# Mutating a minibinder against a Micrococcales GNAT family acetyltransferase

The target was an acetyltransferase (GNAT) family protein from Micrococcales.

Target sequence: MSSSLRPATLHVVERLWEERMRAQDGALSASEVSFVEWPRFTAAVIVDIGGSVLVAGPAEAIGCLHGLPRHELVDARAAESALVDLRPLLIGQALLGYADESTFTPAPAVHVVRRADRGAVEWAIAHCEPEDRDESGLSEMSTWFVAEDEGVPVAAAGYESWPRSVAHCGVAVGAEHRGRGLGRAAASGAVEHALREHTVAQWRSRDTNAASTRVGERLGFVRMGTQTAFELRT

Starting binder sequence: MAKKKDLTLKEVKEVVAKKMKKHNPDFYENVLKKFKTKREVADHYILTSFSDSGENLLQRLVKYPDEEEEE

Predicted starting complex, target first:
């Protein structure tokens, strides 16, 4: 079902990021770009939500980025060039997607999906690439679903609770089982469960991970923006 | 059941640095000097790690509320 996010969801997402970035309430709705100085912060973090940008960083990073138009702030290469005197290291850039009950699109019931305990999750992630296993964060969660292939848990998904009733989702699929809809199936169970107890689900995928981005899109996550982070080597 | 340790600032920095090693190798050497509170370390991690478990890690490493607020 194709739908747009509810206005309440948009407000929750804006409030979440205003809080995390220590921005003034309403900054994302009042200004195209807002800067927040964090005196001892060693990073520059740039968050785009719905076409409005929050930037957090030390004074010197804000000075480098001040005056850049929005389209350059969200362009990691342009922002990196602006930060050049601070010897920036791009930590990463990720797409921020959100789903609520209006947009969530459950996966077809073609795979066995079940609520899982830690043992099943650990089994599934043991067969993932080490990087995928570590970044997924699943071992640190407590609400999980697995998708099974012939009785074996081969994909896992779960969520953690963020402020403002946001469920932040994670997924991992065994390397030998990719491309078969198993990650989408596990994630569908996790998101359905999350939306019973949370206002909105969040799907964050690195810009270089098209597979993860597509899973989120097929589950009804609507892309609202990006998160970019640079470490500053000064 | 095991008691949750109240980690020192140095211990929190070491945990976060190990987890960030791949994507932010400079964190260990460049950033450890500047942070004066566990909250500053945790906030950096949540904004820069891109980990799907950053909030849970924060809750395990840093007592709530405001124990680590900047002086």
């Amino acid at each position: 079902m194709s739908s747009s996010l509810r206005p309440a969801t948009l407000h929750v997402v804006e409030r979440l990021w205003e809080e995390r970035m220590r921005a003034q309430d309403g900054a994302l709705s009042a200004s195209e770009v807002s800067f927040v100085e964090w005196p001892r912060f060693t990073a520059a973090v740039i968050v785009d939500i719905g076409g409005s940008v929050l930037v957090a960083g030390p004074a010197e990073a804000i000075g480098c980025l001040h005056g850049l138009p929005r389209h350059e702030l969200v362009d990691a290469r342009a922002a990196e060039s602006a930060l050049v005197d601070l010897r920036p290291l791009l930590i990463g850039q990720a797409l921020l997607g959100y789903a609520d009950e209006s947009t969530f699109t459950p996966a077809p019931a073609v795979h066995v999906v079940r609520r899982a305990d830690r043992g099943a999750v650990e089994w599934a992630i043991a067969h993932c690439e080490p990087e995928d296993r570590d970044e997924s964060g699943l071992s640190e969660m407590s609400t999980w679903f697995v998708a099974e292939d012939e009785g074996v848990p081969v994909a896992a998904a779960g969520y953690e609770s963020w402020p403002r009733s946001v469920a932040h989702c994670g997924v991992a699929v065994g390397a030998e089982h990719r491309g078969r809809g198993l990650g989408r199936a596990a994630a569908s169970g996790a998101v359905e469960h999350a939306l019973r107890e949370h206002t909105v689900a969040q799907w964050r995928s690195r810009d270089t991970n098209a597979a993860s981005t597509r899973v989120g899109e097929r589950l009804g996550f609507v892309r609202m923006g990006t998160q970019t982070a640079f470490e500053l080597r000064t | 059941m095991a008691k949750k340790k109240d980690l020192t600032l140095k211990e929190v920095k070491e945990v976060v640095a190990k987890k960030m090693k791949k994507h932010n190798p400079d964190f260990y050497e460049n950033v450890l000097k500047k942070f004066k509170t566990k909250r500053e370390v945790a906030d950096h991690y949540i904004l820069t790690s891109f980990s799907d478990s950053g909030e849970n890690l924060l809750q395990r490493l840093v007592k709530y509320p405001d124990e680590e607020e900047e002086e």

All structures and binding effects here were computed rather than measured, so experiments might show something different.

## 1. Glu40Pro/Asp52Gln

Binder Glu40, in helix 3, formed a salt bridge with target Arg40. In the following loop, binder Asp52 hydrogen-bonded to target His168 and, backbone to backbone, to Glu135.

The predicted verdict was a large loss, and the starting design remained the incumbent, the best so far. The variant could not be placed reliably on the target. Proline removed a charge and may have distorted the helix, while glutamine may have been too long for the loop.

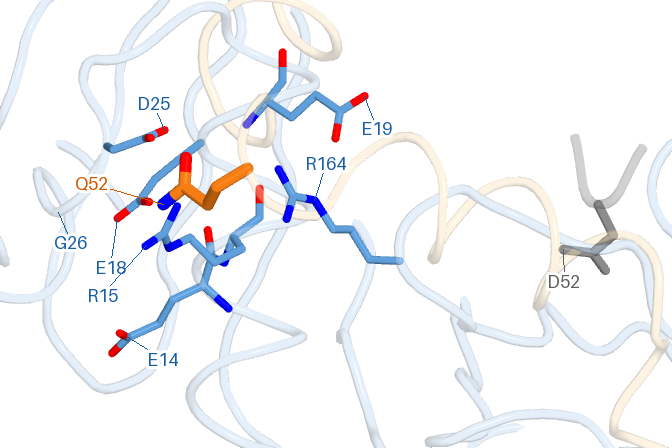
Asp52Gln laid onto the earlier pose, with the old side chain gray, the new one orange and target residues, including Glu18, Glu19 and Arg164, blue. The close-ups each come from a single predicted structure, whose polar contacts are dashed; only those that persist from model to model count as bonds in the text.

## 2. His44Phe/Ser53Gly

Binder His44, in helix 3, lay against target Phe41 and hydrogen-bonded to Thr42 and Glu231. The binder's loop residue Ser53 rested on target Gly137 and Glu140.

The bottom line was improved predicted binding, and this variant became the incumbent. Phe44 gave up the hydrogen bonds and settled against target Phe41 and Ala43, while Gly53 only grazed the target. Binder Lys21 and Lys22 gained salt bridges to target Asp134 and Glu231. A nonpolar ring may have suited its nonpolar neighbors, and glycine may have eased the loop's turn, but their contributions could not be separated.

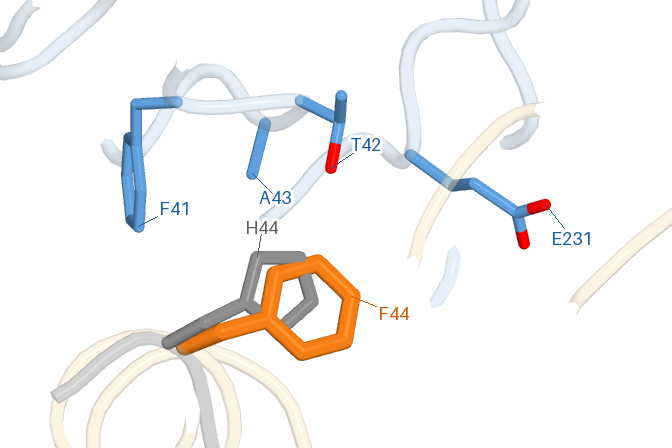
His44Phe beside target Phe41, Thr42, Ala43 and Glu231.

## 3. His23Glu/Phe50Ile

Binder His23, in a loop, had no lasting target contact. Binder Phe50 spread across the target's strands, touching Ile91, Gly92, Ala94, Arg204, Arg206, Gln227 and Ala229.

The model expected binding to rise, and both mutations joined Phe44 and Gly53 in the incumbent. Glu23 also stayed clear of the target. Ile50 covered a smaller patch, target Ile91 through Ala94 plus Arg206, and the backbone bond to target Arg204 passed from binder Ser51 to Ser49. The smaller side chain may have let the loop reseat, though neither mutation was tested alone.

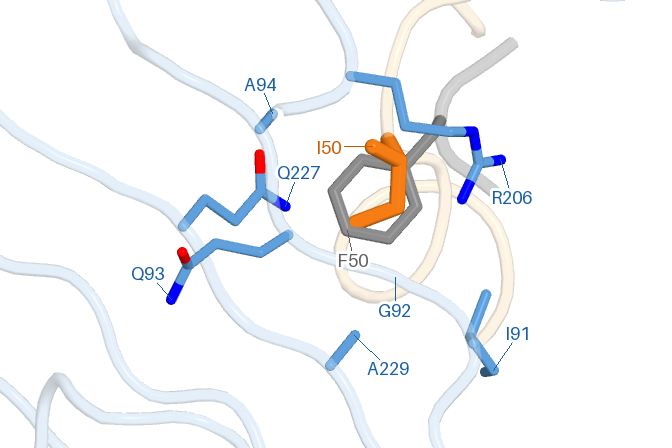
Phe50Ile among target Ile91, Gly92, Gln93, Ala94 and Arg206.

## 4. Ser51Arg/Gly53His

In the incumbent's loop, Ser51 hydrogen-bonded to the backbone of target Glu135 and, through its own backbone, to His168. The backbone of binder Gly53 bonded to target His168 and Arg204.

Following these mutations, the binder was predicted to bind far less tightly, and both were dropped. No trustworthy pose emerged. Two bulky side chains probably crowded a loop that relied on bringing its backbone close to the target.

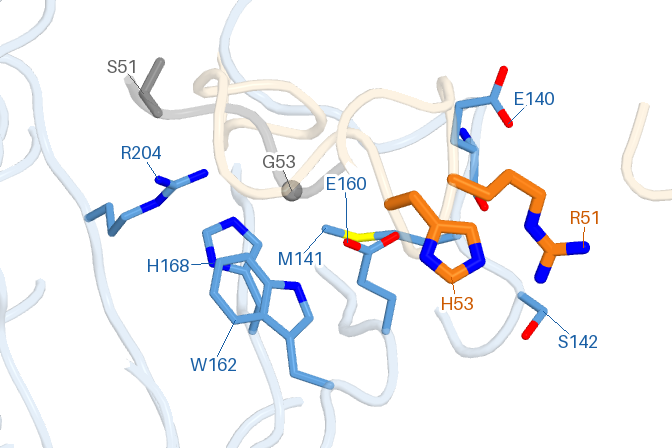
Ser51Arg/Gly53His laid onto the earlier pose, near target Glu160, Trp162, His168 and Arg204.

## 5. Tyr28Asp/Asn56Glu

Binder Tyr28, in helix 2, made no persistent target contact. Binder Asn56, in helix 4, hydrogen-bonded to the backbone of target Glu140 and, through its own backbone, to Glu160.

The computed verdict was neutral, so the incumbent stayed. Asp28 reached target Glu231 and Arg233. Glu56 hydrogen-bonded to target Ser142 but sat near the like charge of Glu160. Binder Glu23 gained a salt bridge to target Arg206, while binder Lys21 and Lys22 lost theirs. The gains and losses may have cancelled.

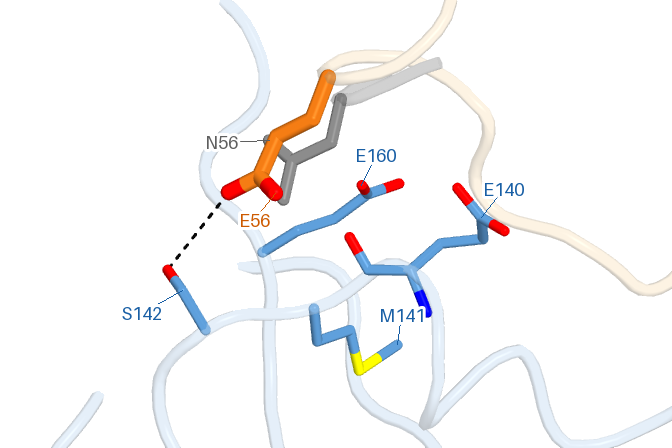
Asn56Glu with target Glu140, Met141, Ser142 and Glu160.

## 6. Glu40Tyr/Glu55Ala

Binder Glu40 paired with target Arg40. Binder Glu55, in helix 4, formed a salt bridge with target Arg20, made a backbone bond to Glu160 and leaned on Trp162 and Pro163.

The bottom line was much poorer predicted binding, and the incumbent was kept. The modelled placement was too uncertain to read contacts from. Neither replacement could form a salt bridge, so the binder had plausibly lost two anchors at once.

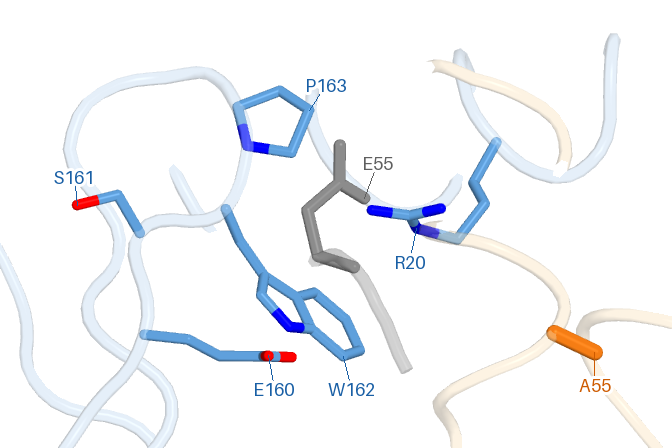
Glu55Ala laid onto the earlier pose, beside target Arg20, Glu160, Trp162 and Pro163.

## 7. Gly53Asn/Glu55Asn

Binder Gly53 offered its backbone to target His168 and Arg204, and binder Glu55 bridged to target Arg20.

The model expected binding to fall, and the variant was set aside. Asn53 kept both backbone bonds and added one to target Glu135, but binder Ser51 lost its bonds to target Glu135 and His168. Asn55, shorter and uncharged, merely brushed target Arg20. The missing salt bridge and the rearranged loop were both likely costs.

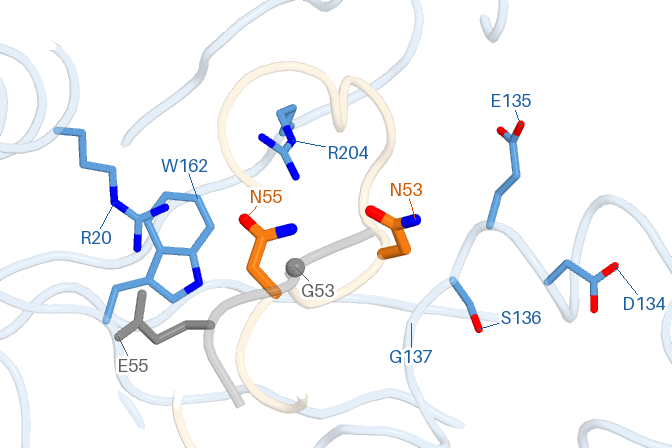
Gly53Asn/Glu55Asn near target Arg20, Glu135, Trp162 and Arg204.

## 8. Ile50Phe/Asp52Ser

Binder Ile50 covered target Ile91 through Ala94 and Arg206. Binder Asp52 used its backbone to bond to target Glu135 and Arg204.

Following this pair, the binder was predicted to bind about as tightly as the incumbent, which stayed. Phe50 again extended to target Gln227 and Ala229. Ser52 kept the Glu135 backbone bond and added bonds to target His168 and Cys169. Position 52 apparently did not need a charge, and phenylalanine at 50 was acceptable, at least alongside serine.

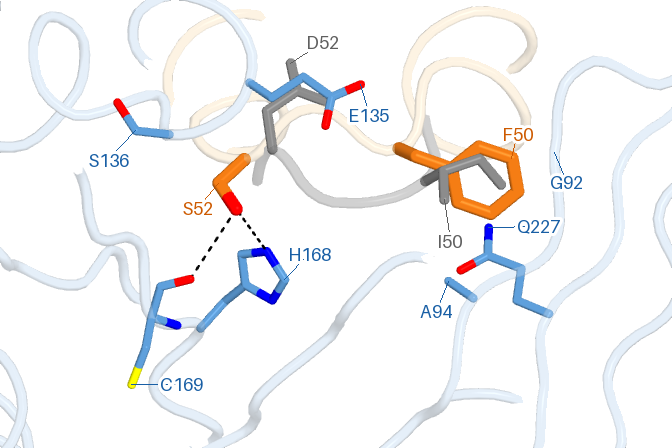
Ile50Phe/Asp52Ser with target Gly92, Ala94, Glu135, His168, Cys169 and Gln227.

## 9. Asn30Asp/Asn56His

Binder Asn30, in helix 2, touched target Arg233, while binder Asn56 hydrogen-bonded to target Glu140 and Glu160.

The predicted verdict was a large loss, leaving the incumbent unchanged. Asp30 made no stable contact, despite a charge that might have attracted the arginine. His56 lay against target Trp162 with neither original bond. Since glutamate had been tolerated at 56, the rigid ring may have fitted badly, although Asp30 could have shared the blame.

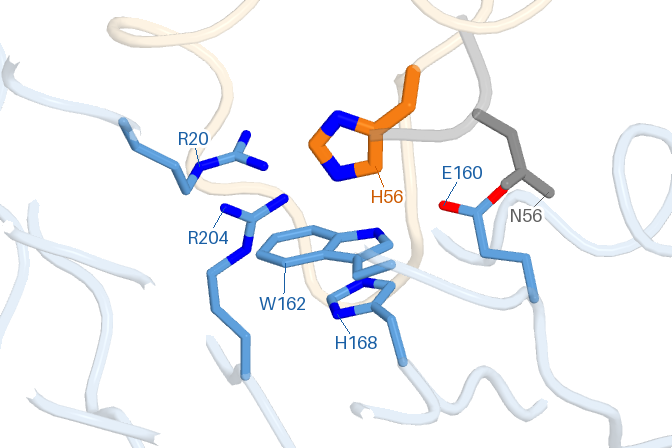
Asn56His, with the old binder laid onto the new pose, near target Arg20, Glu160, Trp162 and His168.

## 10. Lys36Phe/Phe44Tyr

The binder's loop residue Lys36 lay against target Arg40, a like charge. Binder Phe44 nestled against target Phe41 and Ala43.

The bottom line was far weaker predicted binding, and neither mutation was kept. The model found no dependable pose, even with the like-charge pairing removed. Tyrosine's hydroxyl may have lacked room or a bonding partner, or exchanging a flexible lysine for an aromatic ring may have disturbed the loop.

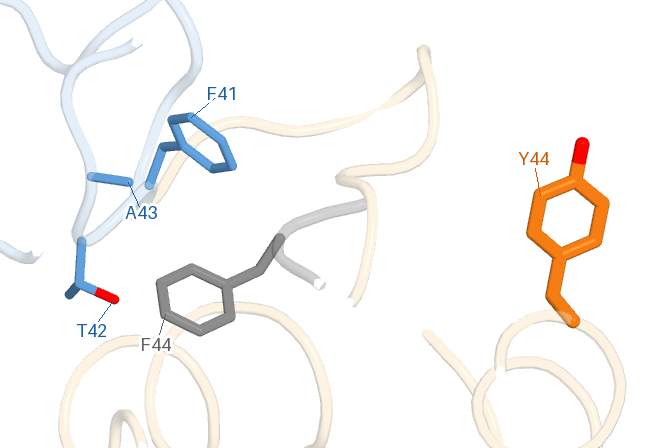
Phe44Tyr laid onto the earlier pose, beside target Phe41, Thr42 and Ala43.

## 11. Lys22Phe/Glu55Lys

Binder Lys22, in a loop, formed a salt bridge with target Glu231, and binder Glu55 formed one with target Arg20.

The model expected binding to fall steeply, so the incumbent stood. Phe22 had no regular target contact, and Lys55 only skimmed target Glu140, Glu160 and Trp162. Those nearby acids apparently offered lysine no substitute for the Arg20 pairing. As with alanine and asparagine, losing the acid at 55 probably hurt, here alongside other broken salt bridges.

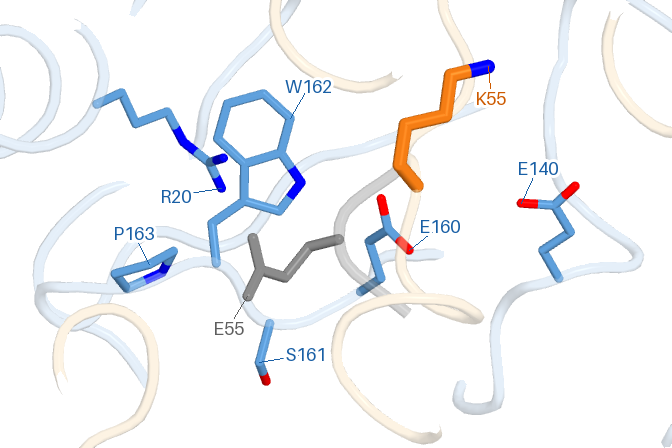
Glu55Lys near target Arg20, Glu140, Glu160 and Trp162.

## 12. Met20Leu/Lys21Asn

Binder Met20, in helix 1, did not consistently touch the target. Binder Lys21, in the adjoining loop, paired with target Asp134.

Following these changes, the binder was predicted to bind much less tightly, and they were discarded. Neither new residue held a target contact. The lost salt bridge was the visible cost, but the contacts did not fully explain so large a drop.

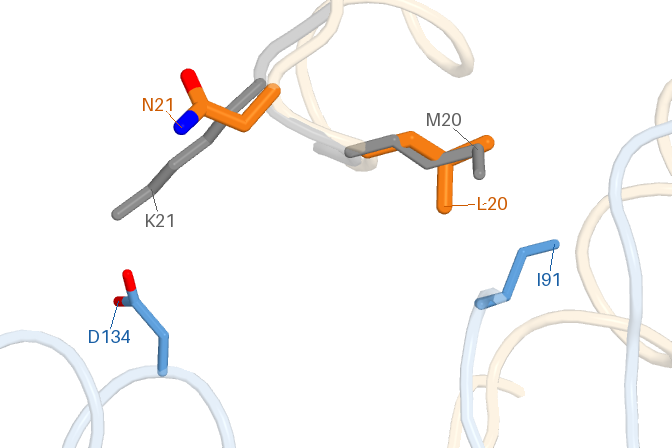
Met20Leu/Lys21Asn with target Ile91 and Asp134.

## 13. Thr48Leu/Ser51Asp

Binder Thr48, in helix 3, sat against target Ile91 and Ala229. Binder Ser51 bonded to target Glu135 and His168.

The computed verdict was a large loss, and the incumbent remained. Leu48 touched target Ala43 and Ile91 but no longer Ala229. Asp51 gained a salt bridge to target Arg206, yet lost serine's bonds and pressed against acidic Glu135. Repulsion and a displaced loop may have outweighed the new bridge.

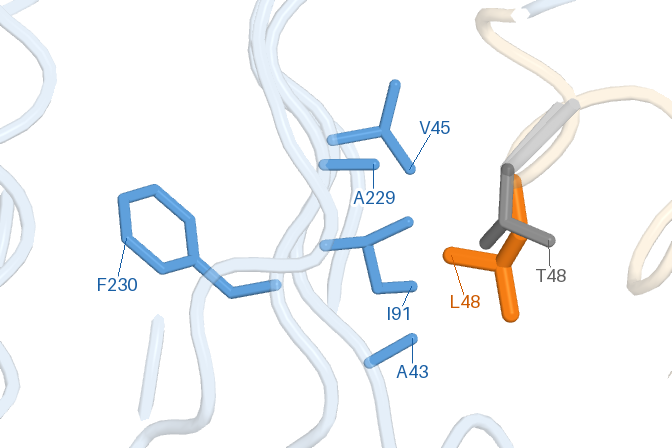
Thr48Leu among target Ala43, Val45, Ile91 and Ala229.

## 14. Lys21Glu/Ser49Gln

Binder Lys21 bridged to target Asp134. The binder's loop residue Ser49 made backbone bonds to target Arg204 and Gln227.

The bottom line was poorer predicted binding, so the variant was not adopted. Gln49 preserved both backbone bonds, while Glu21 placed a negative charge near target Asp134. Binder Gly53 also lost its bond to target Arg204. Losing the lysine's pairing was a likely cause, though reversing the charge cost less here than neutralizing it had in variant 12.

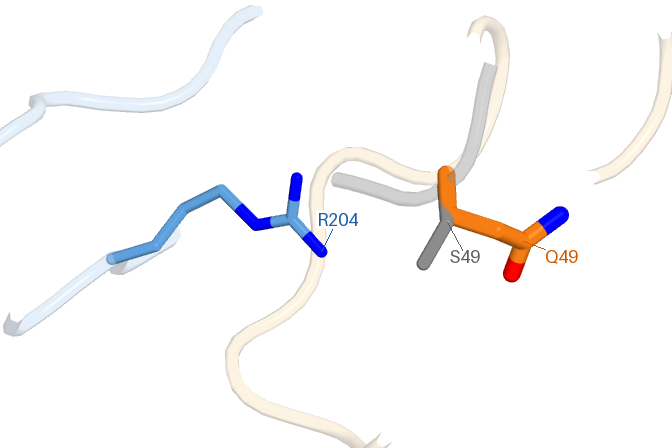
Ser49Gln beside target Arg204.

## 15. Lys21Gln/Gly53Phe

Binder Lys21 paired with target Asp134, and the backbone of binder Gly53 bonded to target His168 and Arg204.

The model expected binding to fall sharply, and the incumbent was retained. Gln21 had no lasting contact. Phe53 lay on target Glu135 and kept the His168 bond but lost the one to Arg204, while binder Ser51 lost both its bonds. As with histidine and asparagine, a side chain at 53 probably unsettled the loop, adding to the missing salt bridge.

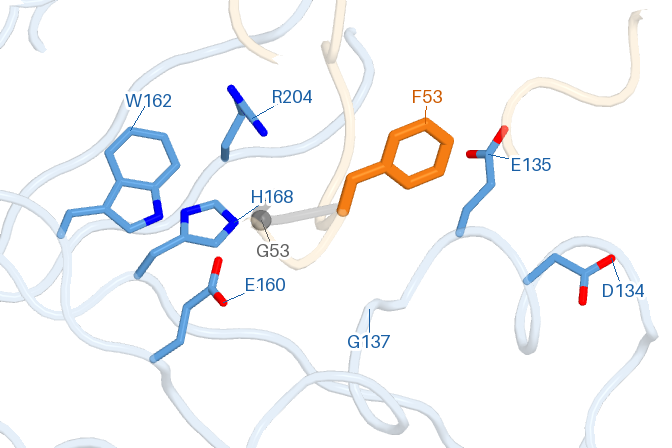
Gly53Phe near target Glu135, Trp162, His168 and Arg204.

## What the predictions favored

The best design was variant 3, carrying His23Glu/His44Phe/Phe50Ile/Ser53Gly. Its predicted binding was far better than that of the starting design, and its interface was modelled with confidence.

Final sequence: MAKKKDLTLKEVKEVVAKKMKKENPDFYENVLKKFKTKREVADFYILTSISDGGENLLQRLVKYPDEEEEE

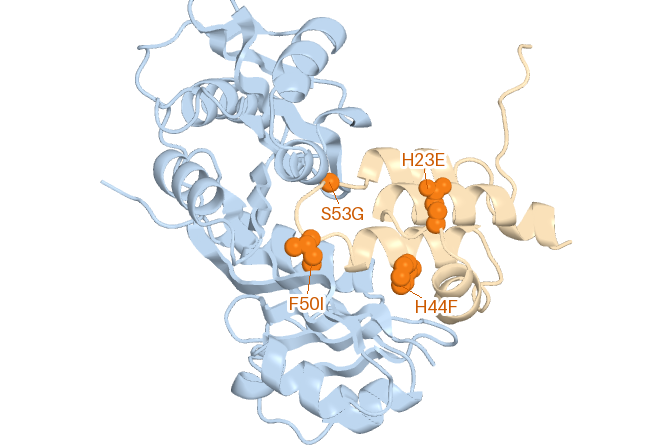
The final complex, with the target pale blue, the binder pale orange and side chains that differ from the start as orange spheres.

Every variant changed two residues, so preferences at single positions remained inferences. The predictions favored nonpolar contact from helix 3 and its following loop: binder Phe44 against target Phe41 and Ala43, Leu47 against target Trp38 and Phe41, and isoleucine or phenylalanine at 50 over target Ile91 through Ala94. Compact Thr48 sat against target Ile91 and Ala229.

Binder residues 49 to 54 supplied backbone bonds to target Glu135, Glu160, His168, Arg204 and Gln227. Small residues were favored here: serine at 51, aspartate or serine at 52, and glycine at 53. At 56, asparagine or glutamate could hydrogen-bond to the target around Glu140 and Ser142.

Around this core, the predictions favored complementary charges, with binder Glu40 and Glu55 facing target Arg40 and Arg20, and binder Lys21 and Lys22 facing target Asp134 and Glu231. They argued against removing or reversing those charges, placing bulk or charge at 51, or replacing Gly53, and more tentatively against tyrosine at 44, leucine at 48 and histidine at 56.